User: The target is a cupin domain-containing protein from Gammaproteobacteria, possibly just one domain of it: MLGTPEDLEWGPVASMGEGAQMANIEGTLSEGAPFTFRLKLEDGYEIKPHTHPAYERVTVLEGTLHFAQGEEFNRDETQKLPVGGYAIMSPGDAMYGYAEGETMIQLHGEGPWGIEYINEEDDPRN

The starting design is an 88-residue minibinder: MSFEEYVLEIIRRIIENYPGLSIRTLKAFVSDDLSQYLNQKRRQGRREVSEEELREVVRRGREIVERYRPEIERRFAERRRERARERR

In silico complex, binder last:
């Protein structure tokens, strides 16, 4: 399958609420199979401490992602990931971060994919 | 496939792969899949998805999880036992 950025269709994503959108590329998020999608985050969007059920591989395509491993949100502990930056999260690893400028990342892995927040009050799906 | 059938299929896949999850977390993962589902459905109709539409679809999905809670909990337990035997 081949595509260009103009082929992407953006929409809301329940786990992240306002300020985030997703565009599907490959796979179904509930399946134990390969997935690929993109997230677009507005400036200042905070990704609260969370885990994933499976490996998640992130590449920064636009903007800047500040990211850290840990269960407690702390901007001062984040590492700056500019365009070309990457992160690989193992199942159960707790991560968090924030966007500097409008930021786009691509996510890839073997499903299922989902966000489990460390703190229930951070979950916009509640 | 009906919406309810689609949600039940999501539930089945998650139980199969992650039988240790709580019902709260299951609802969360169902919600994420439904974001993808709704976007795909509206694309076929050439319409954008609103946050309001997503909230309604998510609400419906979470209600289905609750409707089947006893069966879901039983299936989680059965799947956890199956995995334990497979590790021997």
């Amino acid at each position: 399958m081949l595509g260009t950025p103009e082929d992407l269709e953006w929409g809301p994503v329940a786990s992240m609420g306002e300020g985030a959108q997703m565009a599907n590329i490959e796979g179904t998020l509930s399946e134990g199979a390969p997935f690929t999608f993109r997230l677009k985050l507005e400036d200042g969007y905070e990704i609260k401490p969370h885990t994933h059920p499976a490996y998640e591989r992130v590449t920064v395509l636009e903007g800047t992602l500040h990211f850290a491993q840990g269960e407690e949100f702390n901007r001062d502990e984040t590492q700056k990931l500019p365009v070309g930056g990457y992160a690989i999260m193992s199942p159960g690893d707790a991560m968090y971060g924030y966007a500097e400028g409008e930021t786009m990342i691509q996510l890839h892995g073997e499903g299922p994919w989902g966000i489990e927040y460390i703190n229930e009050e951070d979950d916009p799906r509640n | 496939m009906s919406f309810e059938e689609y949600v039940l299929e999501i539930i089945r896949r998650i139980i199969e792969n992650y039988p240790g999850l709580s019902i709260r977390t299951l609802k969360a993962f169902v919600s994420d899949d439904l974001s993808q589902y709704l976007n795909q459905k509206r694309r076929q109709g050439r319409r954008e998805v609103s946050e309001e539409e997503l909230r309604e679809v998510v609400r419906r999905g979470r209600e289905i999880v609750e409707r089947y809670r006893p069966e879901i909990e039983r299936r989680f337990a059965e799947r956890r036992r199956e995995r334990a035997r497979e590790r021997r």

Where does it sit?

Expert: Mainly on loops: target residues 9–15, 27–31 and 112–116, plus P53 and R125. The binder's second helix supplies most contacts, including hydrogen bonds from D32, D33 and Q36, with helices 1 and 3 on the flanks. All structures and outcomes here come from computational prediction, and none is confirmed by experiment.

User: With that design as the parent, what does T25I/V58A do?

Expert: The mutant comes out behind in the prediction. Binder T25, in helix 2, hydrogen-bonds to target E116, while V58, in helix 3, grazes target A14. Isoleucine lacks the hydroxyl for that bond, which may matter, but the mutant has no reliable pose to check.

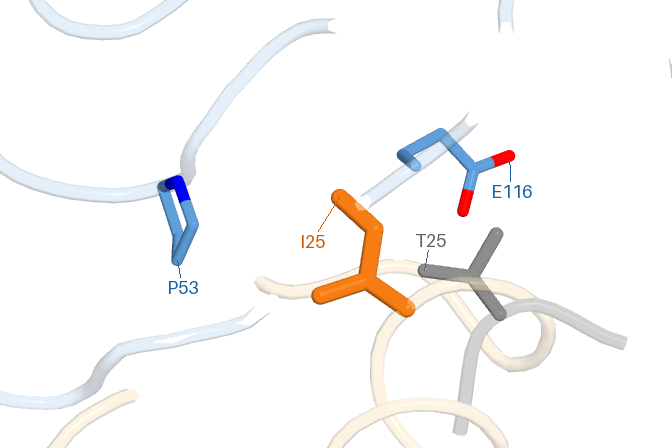
T25I near target P53 and E116, with the old side chain gray, the new one orange and target residues blue. Each close-up shows one of several predicted models, with close polar atoms joined by dashes; the text follows the consensus of the predictions, so the two can differ.

User: What about R13W/L21V?

Expert: It is a poorer predicted binder. Binder R13, in helix 1, hydrogen-bonds to target S30 and lies against E31; loop residue L21 has no lasting contact. Tryptophan may suit that polar patch badly, though the mutant's placement is uncertain.

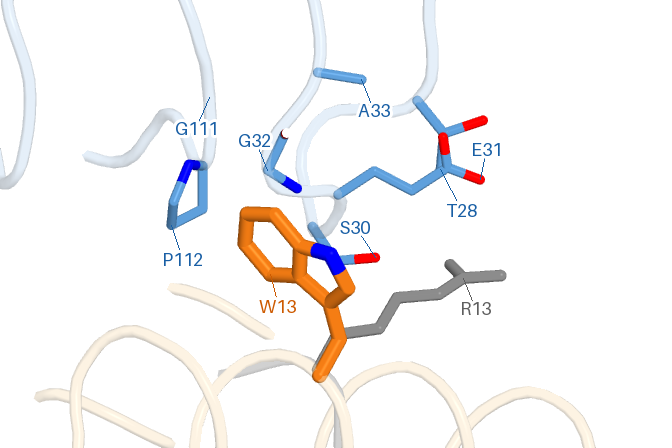
R13W laid onto the parent's pose, near target S30, E31 and P112.

User: And F29I/E51F?

Expert: This mutant comes out far ahead in the prediction and becomes the parent. In helix 2, F29 lies against target P53 and G114, whereas I29 meets S30, P53 and P112. In helix 3, E51 only skims target P12, G17 and E18, whereas F51 rests on A14, G17 and P124. Binder I14 also gains target P112. Isoleucine plausibly fits the prolines better, and phenylalanine replaces an acid near target E18 with nonpolar surface, but their shares cannot be separated.

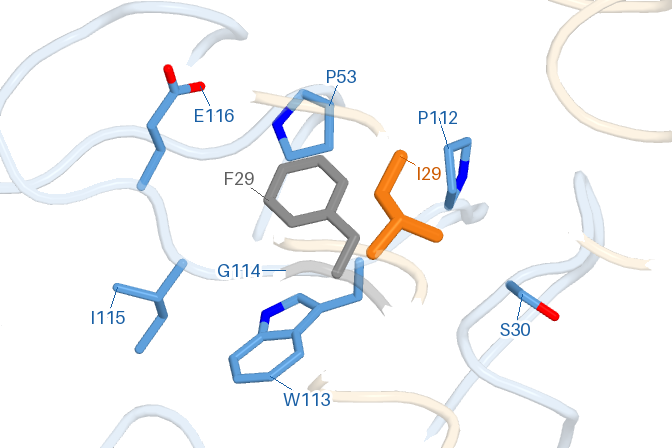
F29I among target S30, P53, P112 and G114.

User: How does A28D/D32E/D33N fare, all in helix 2?

Expert: It is far inferior by the score. Binder D28 gains a salt bridge to target R125 but sits near the acidic E116 and D123. The longer E32 still bonds to target S15, yet loses aspartate's R125 salt bridge and I115 backbone bond. N33 keeps the bonds to target S30, so suspicion falls on the other mutations.

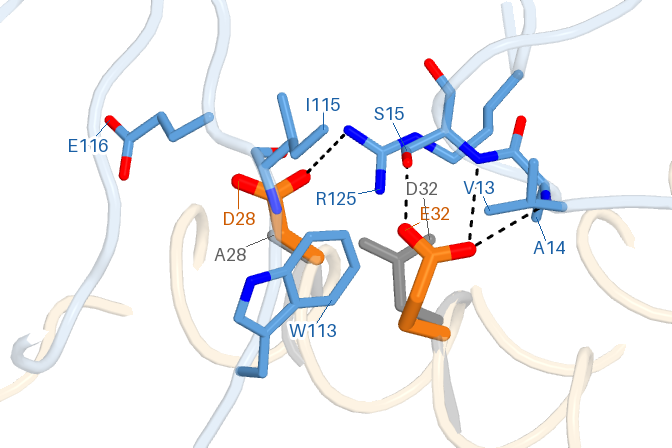
D32E and A28D near target S15, I115, E116 and R125.

User: What happens with S35G/R62E?

Expert: The prediction puts it behind the parent. Binder G35 loses serine's hydrogen bond to the target A14 backbone, and glycine may loosen helix 2. In helix 3, R62 pairs with target D123 and bonds to N126, while E62 merely brushes R125. Either change could be responsible.

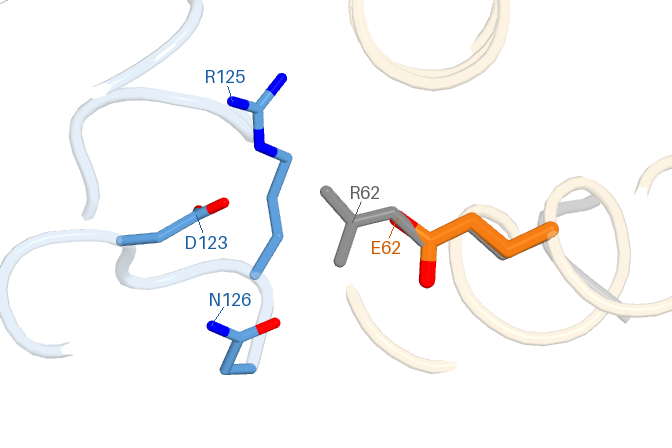
R62E beside target D123, R125 and N126.

User: And I29T/N39E/R62P?

Expert: This is a much poorer predicted binder, with no dependable pose. Threonine puts a hydroxyl where binder I29 meets the target prolines, glutamate replaces the N39 amide that bonds to the target P12 backbone, and proline may disrupt helix 3. All are plausible costs.

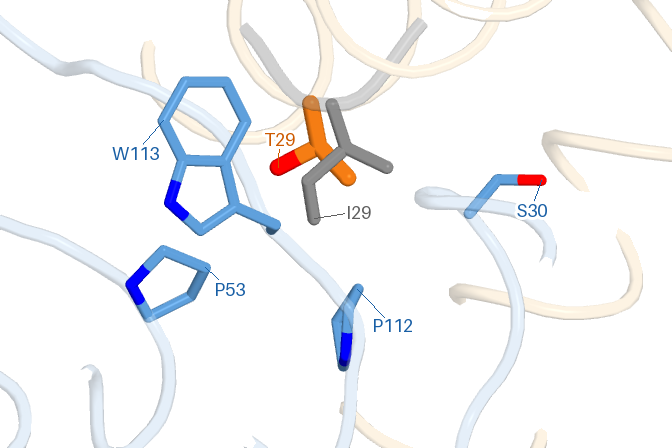
I29T laid onto the parent's pose, near target S30, P53 and P112.

User: What does R43A/G45L/R47E do?

Expert: It is superior by the score and takes over as the parent. Binder A43, late in helix 2, still touches target E9 but gives up arginine's salt bridge. Positions 45 and 47 make no regular target contact before or after. Binder V58 gains target A14, while several other contacts disappear. The contacts don't explain the gain; leucine might steady the helix better than glycine.

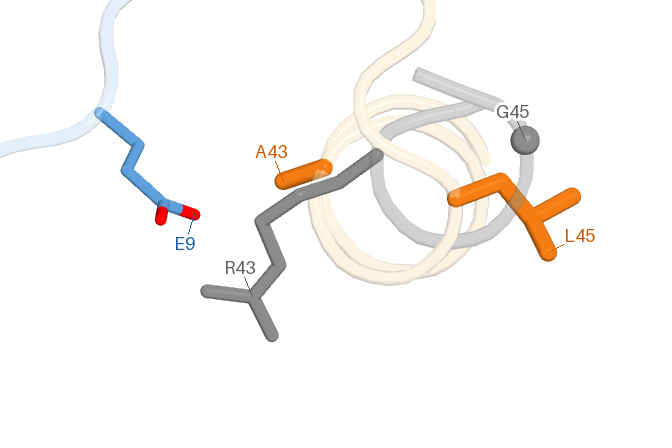
R43A and G45L, shown with target E9.

User: What about D32Y/D33K/N39W?

Expert: It falls far behind in the prediction and finds no convincing pose. In the parent, D32 bonds to target S15, I115 and R125, D33 to S30, and N39 to P12. Larger side chains probably cannot reproduce these short polar links.

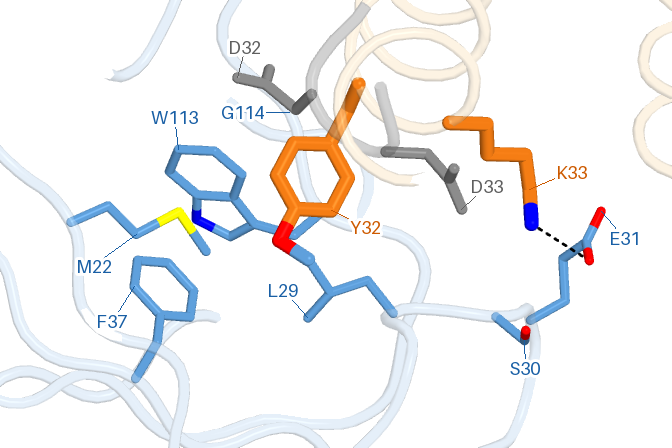
D32Y and D33K near target L29, S30, W113 and G114.

User: And T25F/I29D/S50L?

Expert: By the score it is greatly inferior. Binder F25 spreads over target H52, P53, G114 and E116 but loses threonine's hydrogen bond. D29 keeps only target S30, abandoning both prolines, and a charge probably suits that nonpolar spot poorly. Loop position 50 just grazes target P12 either way.

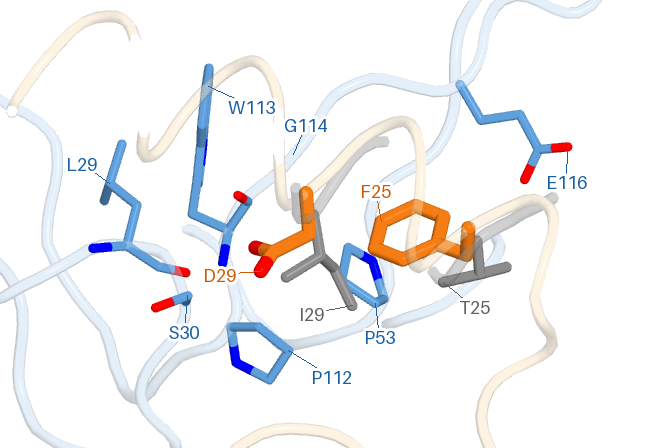
I29D and T25F near target S30, P53, P112 and E116.

User: How does D32G/D33Y/F51R do?

Expert: It is a far poorer predicted binder and cannot be placed with confidence. Glycine removes the carboxylate linking binder position 32 to target S15 and R125, tyrosine replaces the aspartate bonded to target S30, and arginine puts a charge where F51 covers target A14 and G17. Any of these could hurt.

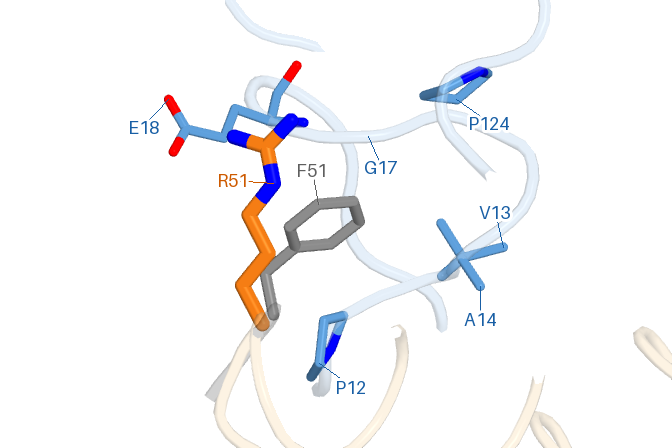
F51R laid onto the parent's pose, near target A14, G17 and E18.

User: What about N39V/L54I/R62L?

Expert: It comes out about level in the prediction, so the parent stays. Binder V39 keeps target G11 but loses the P12 backbone bond. I54, in helix 3, covers target P12, V13 and A14 as leucine does. L62 lets go of target D123 and R125, while binder S31 gains a bond to R125 and S35 reaches V13. The polar links at 39 and 62 seem dispensable, unless those gains offset them.

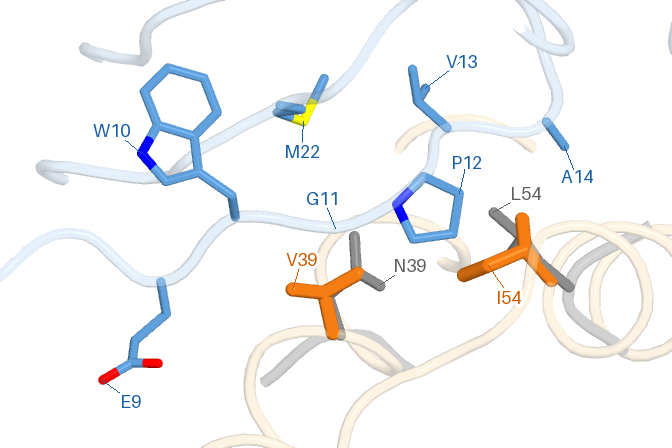
L54I and N39V near target G11, P12, V13 and A14.

User: And Y18F/D32N/R62V?

Expert: The prediction leaves it far behind. Binder F18, in a loop, keeps tyrosine's contacts with target G32 and P112. V62 loses its target contacts, but so does L62 in the level mutant. That points toward N32, which retains target S15 and W113 but loses the R125 salt bridge and I115 backbone bond. The charge probably matters, though this mutant doesn't isolate it.

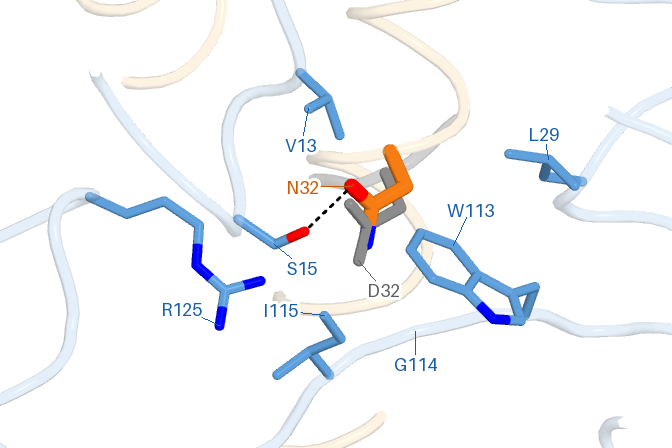
D32N among target S15, W113, I115 and R125.

User: What does F3L/R46G/L54V do?

Expert: It is a better predicted binder and becomes the parent. Positions 3, in helix 1, and 46, in a loop, stay clear of the target. The smaller V54 keeps target P12 and A14 but releases V13, which binder S35 now touches. Binder S31 gains a bond to target R125, and F51 reaches E18. The helices may settle more snugly, but the S31 and S35 gains also appear in the level mutant, so the cause is unclear.

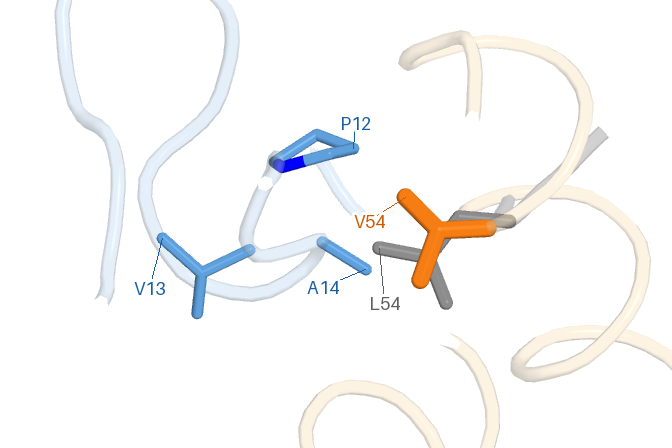
L54V beside target P12, V13 and A14.

User: How about D33W/S50D/F51W?

Expert: It scores as far inferior. Binder W33 lies against target T28 and S30 without aspartate's hydrogen bonds. W51 keeps target A14 and G17, trading P12 and E18 for P124, and D50 still only skims P12. The lost S30 bonds are a likely cost, and the larger ring at 51 may add another.

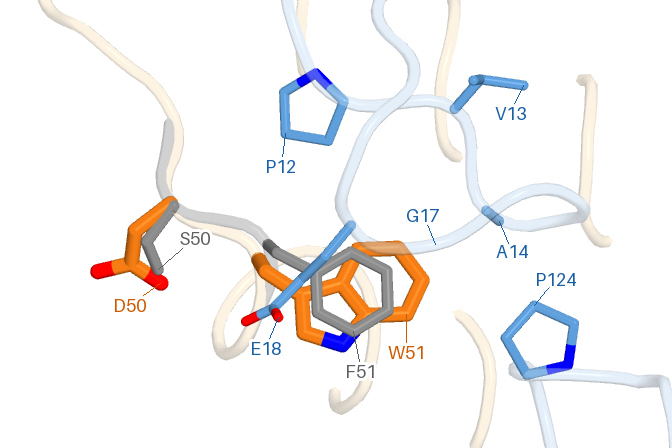
F51W and S50D near target P12, A14, G17 and P124.

User: And I29A/D33E/F51L?

Expert: This one comes out a long way behind in the prediction. Binder A29 loses isoleucine's close fit against target S30, P53 and P112, and L51 loses target A14. E33 preserves the bonds to target S30, so reduced nonpolar packing seems the likelier cause.

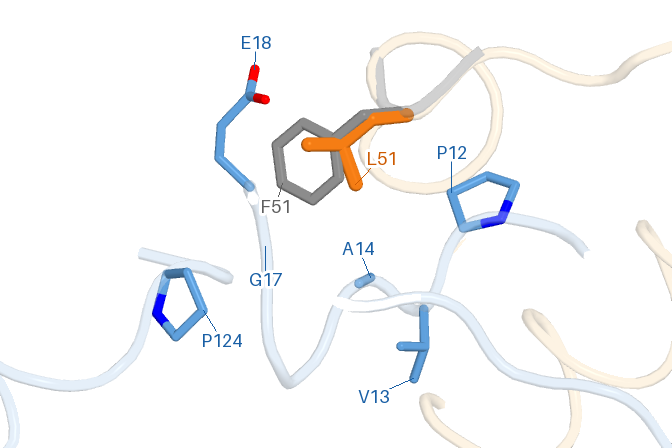
F51L near target P12, A14, G17 and E18.

User: What happens with I29L/S31V/N39S?

Expert: It is a much poorer predicted binder. L29 still meets both target prolines but swaps S30 for W113. Binder V31 touches target R125 without serine's hydrogen bond, and S39 loses G11 and the P12 backbone bond. Binder I14 also slips off target P112, and F51 off A14. Isoleucine's branching may matter, though the blame could be shared.

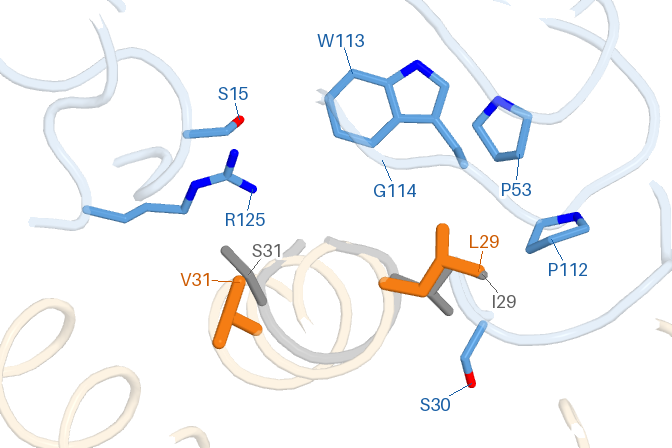
I29L and S31V near target S30, P53, P112 and R125.

User: And Y6F/D33S/A43M?

Expert: It is inferior by the score. Binder S33 loses the hydrogen bonds to target S30, perhaps because serine is too short. The other changes look milder: F6, in helix 1, loses a faint touch on target T28, and M43 meets target E9 as alanine does.

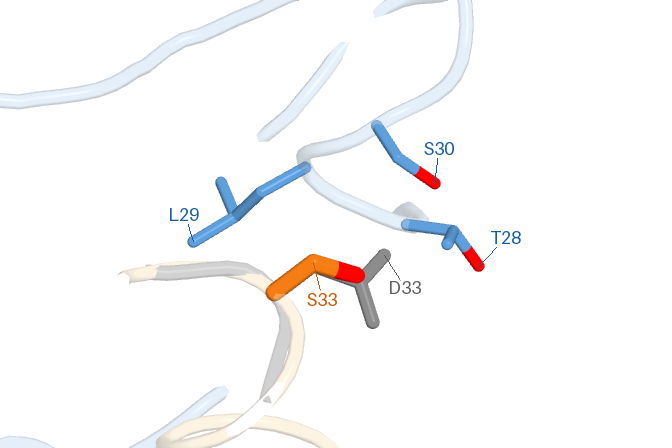
D33S beside target T28, L29 and S30.

User: Which design is best overall, and what does this target want?

Expert: The best carries F3L/F29I/R43A/G45L/R46G/R47E/E51F/L54V and comes out far ahead of the start, with a confidently predicted interface: MSLEEYVLEIIRRIIENYPGLSIRTLKAIVSDDLSQYLNQKRAQLGEEVSFEEVREVVRRGREIVERYRPEIERRFAERRRERARERR

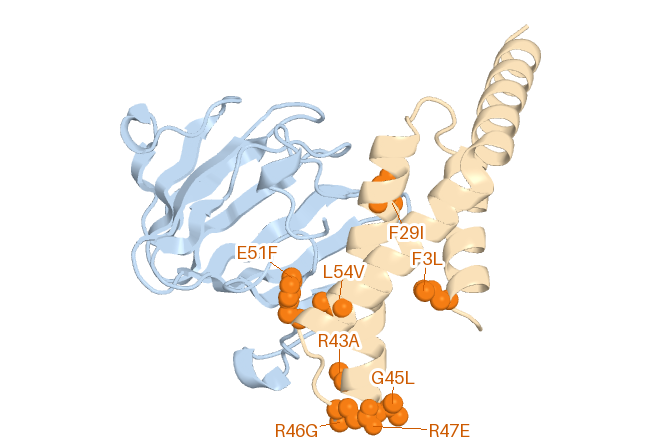
The final complex, with the target pale blue, the binder pale orange and side chains that differ from the start as orange spheres.

Because the mutations come in groups, each preference is an inference. The predictions favor a polar core on binder helix 2. Aspartate at 32 links target S15, the I115 backbone and R125, and aspartate at 33 bonds to target S30. Every mutant that replaces either falls behind. Binder T25, S31 and S35 add small hydroxyl side chains against target E116, R125 and A14, while Q36, never varied, bonds to target N24, G27 and L29.

Around that core, the predictions favor well-fitted nonpolar side chains: isoleucine at 29 against target P53 and P112, phenylalanine at 51 over target A14 and G17, and an aliphatic residue such as valine at 54 on target P12 and A14. The salt bridges from binder positions 43 and 62 appear optional.

They disfavor a small or polar residue at 29, added acid at 28 near target E116 and D123, losing the charge or changing the length at 32, and bulky residues in place of either aspartate.